The target was a Xaa-Pro dipeptidyl-peptidase-like domain-containing protein from Pseudomonadota: MIATNSEIQDGMRIDWNVPIEMDDGLVLRADIFRPVDSGRYPVILTYGPYAKGLSFQKGYPSAWERMVDEHPDVAAGSTNKYQNWEVVDPEKWVPDDYVCIRVDSRGCGYSPGFVDPFSPRETLDFANCIEWAGRQEWSNGKVGLNGVSYYGINQWQVASLQPKHLSAMCVWEGASDWYRDMTHHGGILSTFWANWYDMQVKTVQYGLGTNGPKNDITGDWVCGSETLKSETCLRIDADLVMRFMHIHLMMITIDCVQRFGTR

The starting design was an 80-residue minibinder: QRLLVVVPPSSGSGATIADYMEEREIMKKEMGWPDVDIIVVRWNDKTKKFEYYANGERKESLEEAIEFLKKREKEREAAS

The site comprised a target strand from A168 to E173, helical residues W156, A159 and S160, a loop including Q162, P163, L166 and S167, and the stretch from G174 to S176. Below, residues numbered up to 80 are the binder's and all higher numbers are the target's. Every structure and outcome was computed, and none was confirmed by experiment.

## Mutant 1: positions 4 and 15

L to G at position 4 and A to L at position 15 lowered predicted affinity. One mutation removed a side chain from the binder's first strand, and the other enlarged one in a loop. Neither the start nor the mutant could be placed reliably on the target, so contacts offered no explanation.

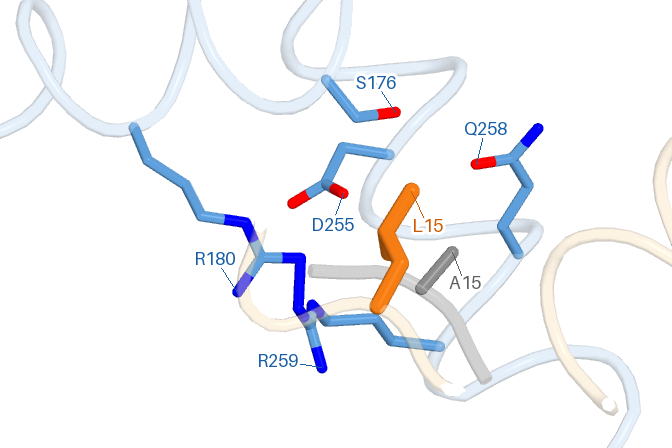
A to L at position 15 near S176, R180 and R259, with the old side chain gray, the new one orange and target residues blue. Only one of the repeated predictions is pictured each time, with dashes for its possible hydrogen bonds; a bond that most other predictions lack is treated as absent in the text.

## Mutant 2: position 23

E to K at position 23 raised predicted affinity, and this mutant became the incumbent, the best design so far and the parent of the next. The binder now adopted a defined pose, with K23 of its first helix lying against W156 and G261 and forming a salt bridge with E173. Lysine plausibly suited a spot where glutamate would have faced a like charge.

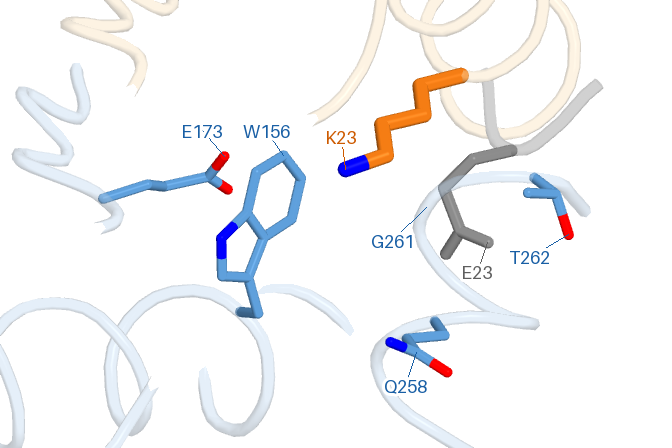
E to K at position 23, with W156, E173 and G261.

## Mutant 3: position 5

With V to R at position 5, predicted affinity fell. V5, in the first strand, had made backbone hydrogen bonds with M169 and V171 and rested on C170; the mutant had no dependable pose. A branched valine favors strand geometry, and the long, charged arginine may have unsettled the pairing.

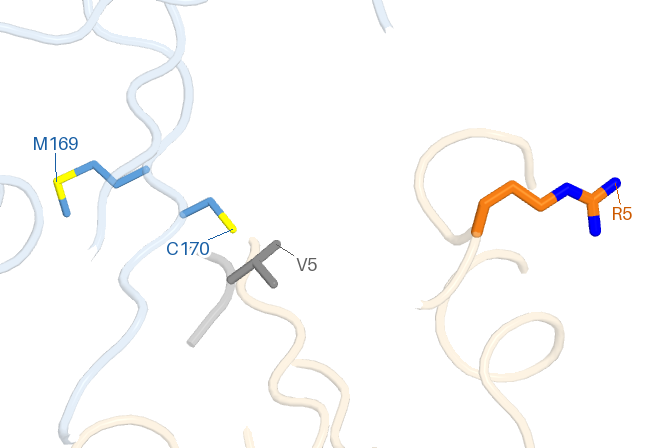
V to R at position 5, overlaid on the earlier pose beside M169 and C170.

## Mutant 4: positions 8, 33 and 38

P to I at position 8, W to Y at position 33 and I to F at position 38 gave much higher predicted affinity, and all three were carried forward. P8 had only grazed E173, whereas I8, with the amide hydrogen that proline lacks, formed backbone hydrogen bonds with V171 and E173 and leaned on W172. Loop residue W33 had contacted L166 and M169; Y33 instead met A159 and Q162 and hydrogen-bonded to the A159 backbone. In the second strand, F38 reached W156, where I38 had made no lasting contact.

The pose also shifted. L4 took over the backbone pairing with S167 from L3, V6 assumed the former role of V5, and Q1 bonded to the backbones of P163 and L166. No single mutation could be credited with the gain.

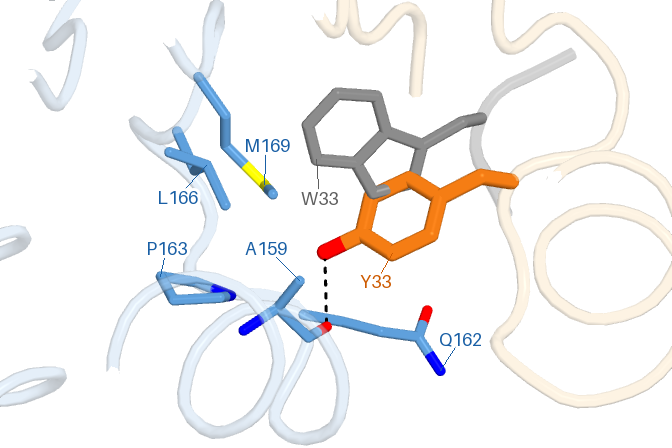
W to Y at position 33, with A159, Q162, L166 and M169.

## Mutant 5: positions 4, 23 and 33

Predicted affinity dropped sharply with L to E at position 4, K to R at position 23 and Y to M at position 33. L4 had paired with the backbones of S167 and M169, K23 had touched W156, and Y33 had bonded to A159. No reliable pose remained. The new charge in the strand and the missing tyrosine hydroxyl were both plausible causes.

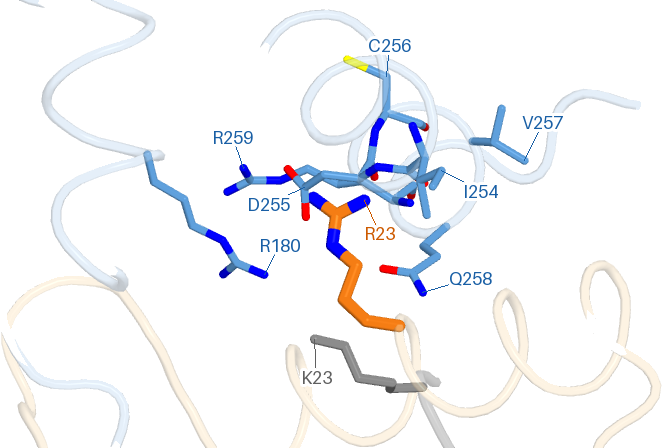
K to R at position 23, overlaid on the earlier pose near R180 and I254 to R259.

## Mutant 6: positions 1, 3 and 7

Q to V at position 1, L to F at position 3 and V to L at position 7 left predicted affinity lower. Valine, which has no polar side chain, lost the hydrogen bonds of Q1 to P163 and L166. F3 kept the neighbors of L3, while L7 retained W156 and exchanged E173 for V171. V5 also lost W156, suggesting that the bulkier strand sat less snugly.

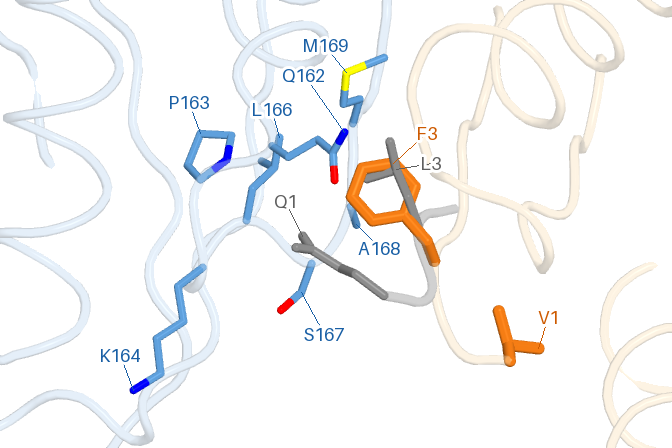
L to F at position 3 and Q to V at position 1, with P163 and L166 to M169.

## Mutant 7: positions 19, 22 and 23

Three helix mutations, D to E at position 19, E to T at position 22 and K to H at position 23, reduced predicted affinity. E19 gained only a glancing contact with R259, and T22 gave up similarly faint ones. H23 lay against Q258 instead of W156, so losing the contact between lysine and the indole ring may have mattered most.

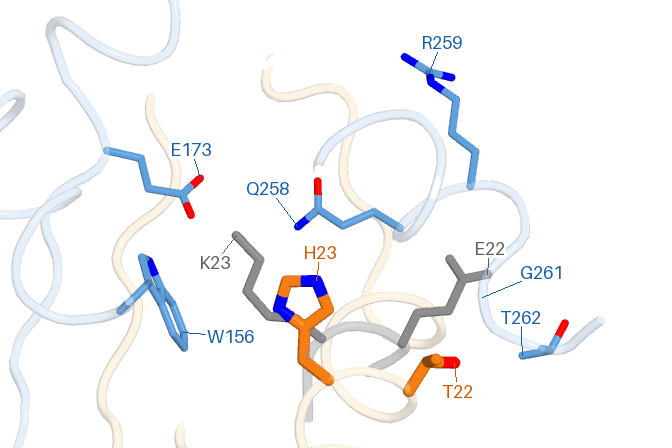
K to H at position 23 and E to T at position 22, with W156, Q258 and R259.

## Mutant 8: positions 8 and 22

Predicted affinity was far lower after I to P at position 8 and E to R at position 22. With proline restored, the backbone bonds to V171 and E173 and the contact with W172 vanished, and neighboring V7 left W156 and E173. E22 had scarcely reached the target, making broken strand pairing the likelier cause.

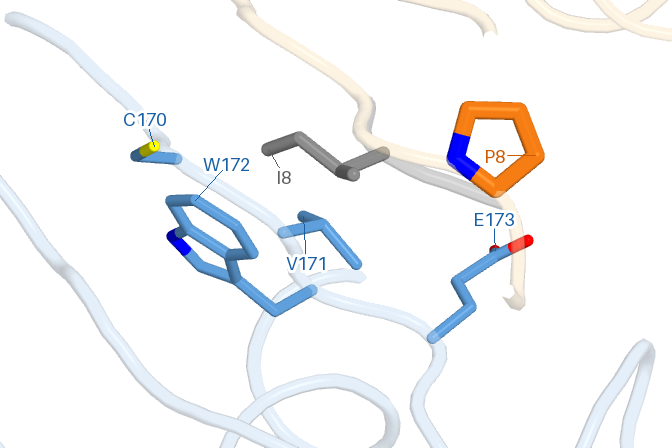
I to P at position 8, with C170 to E173.

## Mutant 9: positions 3 and 8

L to F at position 3 with I to M at position 8 weakened predicted affinity. Both residues kept their partners, but Q1 lost its hydrogen bonds and V5 parted from W156. The same losses had accompanied F3 in mutant 6, hinting that the ring disturbed its neighbors, although it was never tested alone.

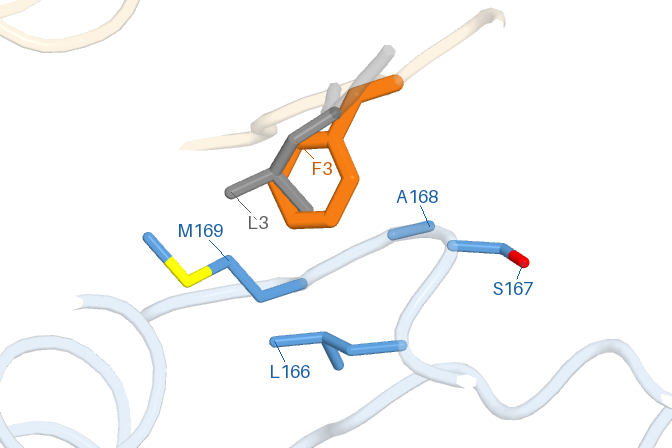
L to F at position 3, with L166 to M169.

## Mutant 10: positions 20 and 31

Y to N at position 20 and M to S at position 31 brought a large fall in predicted affinity. From the helix, Y20 had both pressed against E173 and hydrogen-bonded to it; the shorter asparagine hardly reached it. In the loop, S31 preserved a backbone hydrogen bond to Q162 but lost methionine's contacts with A159 and S160. Side-chain reach probably mattered at one or both positions.

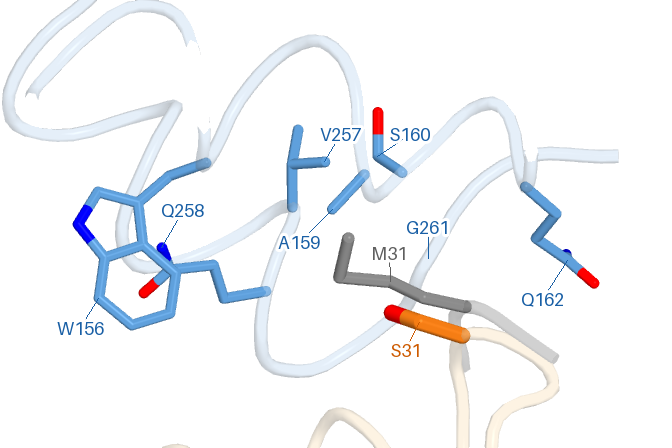
M to S at position 31, with A159, S160 and Q162.

## Mutant 11: positions 3 and 5

The combination of L to S at position 3 and V to N at position 5 had much lower predicted affinity. L3 had covered L166 through M169, and V5 had sat against W156 and M169. With polar groups in their place, presumably a poor match for this largely nonpolar surface, the binder had no settled pose.

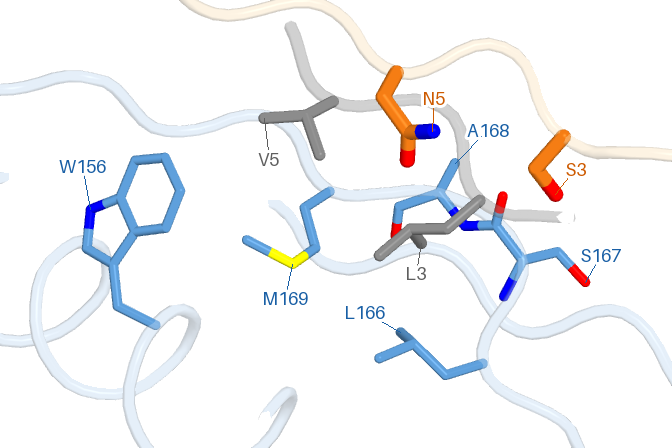
L to S at position 3 and V to N at position 5, overlaid on the earlier pose with W156 and L166 to M169.

## Mutant 12: positions 3 and 6

L to G at position 3 and V to I at position 6 cut predicted affinity steeply. I6 maintained valine's backbone bonds to M169 and V171 and its contact with C170. G3, however, merely brushed S167, and the pose moved. The missing leucine side chain seemed the main liability.

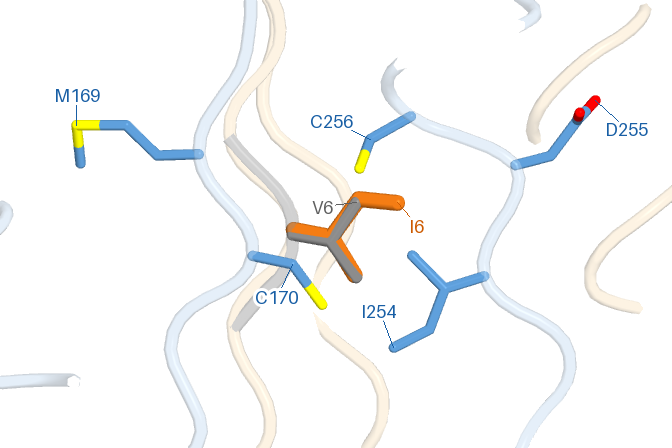
V to I at position 6 beside M169 and C170, with the old binder overlaid on the new pose.

## Mutant 13: positions 9 and 27

P to V at position 9 and M to F at position 27 increased predicted affinity, and both entered the incumbent. Position 9 stayed at the margin near E173. In the helix, M27 had contacted only W156, whereas F27 spanned W156, A159 and M169. Elsewhere, L4 gained A168 and S10 lost D177. Broader nonpolar coverage by the ring was a reasonable explanation, though the mutations were not separated.

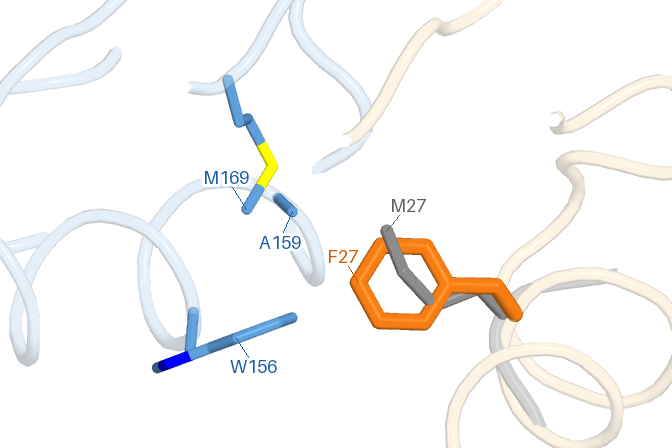
M to F at position 27 beside W156, A159 and M169, with the old binder overlaid on the new pose.

## Mutant 14: positions 6 and 50

Lower predicted affinity followed V to S at position 6 and F to I at position 50. S6 retained valine's contacts, and position 50, in the third strand, had no persistent target partner in either form. L4 lost A168, while S10 gained a backbone bond to E173. These contacts did not clearly explain the result; a less stable strand or fold was possible.

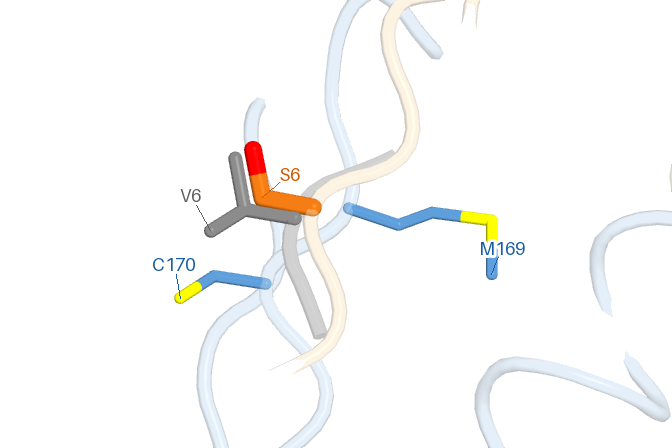
V to S at position 6, with M169 and C170.

## Mutant 15: position 8

I to V at position 8 left predicted affinity essentially unchanged, and the incumbent kept isoleucine. Valine made the same backbone bonds to V171 and E173 and still met W172, so isoleucine's extra carbon appeared dispensable.

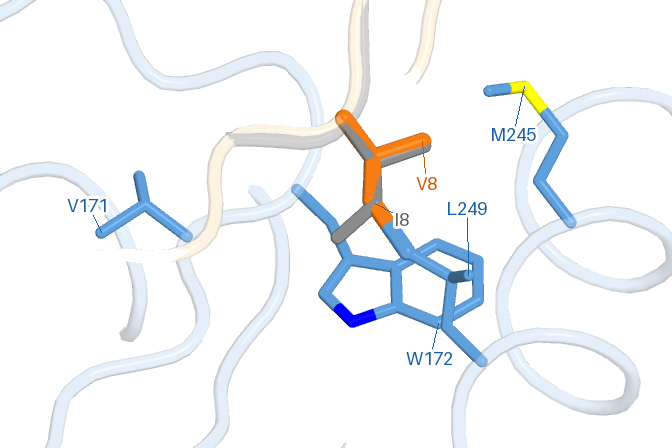
I to V at position 8 beside V171 and W172, with the old binder overlaid on the new pose.

## Mutant 16: position 3

On its own, L to G at position 3 made predicted affinity far lower. Contact with L166 through M169 shrank to a light touch on S167, and L4 lost A168. This isolated the importance of leucine and supported the reading of mutant 12, although glycine's flexibility may have added to the cost of lost packing.

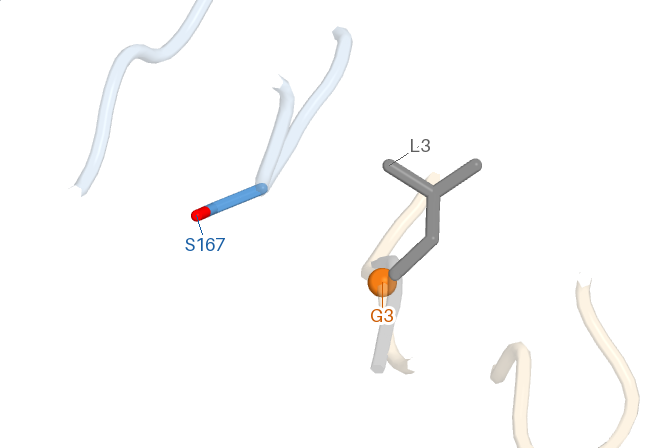
L to G at position 3 beside S167, with the old binder overlaid on the new pose.

## Mutant 17: position 13

S to R at position 13 made no appreciable difference to predicted affinity and was not retained. This loop residue traded marginal contacts with G174, A175 and S176 for an equally marginal one with R180, consistent with a peripheral position.

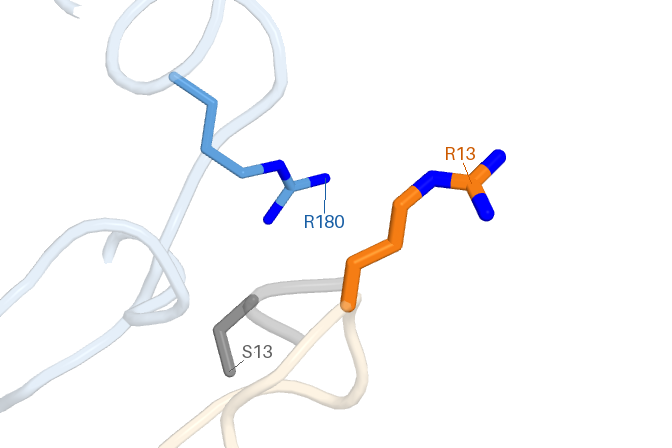
S to R at position 13 beside R180, with the old binder overlaid on the new pose.

## What the predictions favored

Mutant 13 was the best design overall, with far higher predicted affinity than the start. It carried the new residues I8, V9, K23, F27, Y33 and F38: QRLLVVVIVSSGSGATIADYMEKREIFKKEMGYPDVDFIVVRWNDKTKKFEYYANGERKESLEEAIEFLKKREKEREAAS

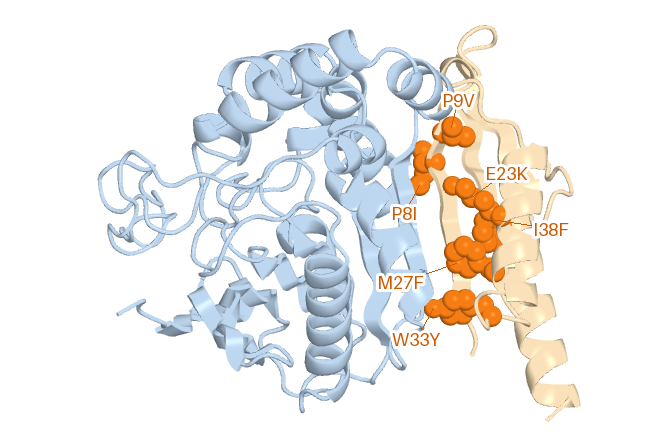
The final complex, with the target pale blue, the binder pale orange and side chains that differ from the start as orange spheres.

The predictions favored a binder strand paired with the target backbone from S167 to E173 through positions 4, 6 and 8, with isoleucine or valine serving about equally at 8. The intervening nonpolar side chains supplied packing: L3 against L166 through M169, and V5 and V7 against W156.

Around this strand, the preferred design gathered F27, F38 and K23 on W156, with lysine plainly favored over glutamate at 23. Long side chains at Y20, M31 and Y33 combined packing with hydrogen bonds to E173, Q162 and A159, respectively, while polar Q1 engaged the target's loop backbone. Apart from K23, the evidence for these came from combined mutations.

The clearest changes to avoid were glycine at 3 and arginine at 5. Combined mutations also argued against proline at 8, phenylalanine at 3, polar replacements at 3 through 6, and short side chains at 20 and 31.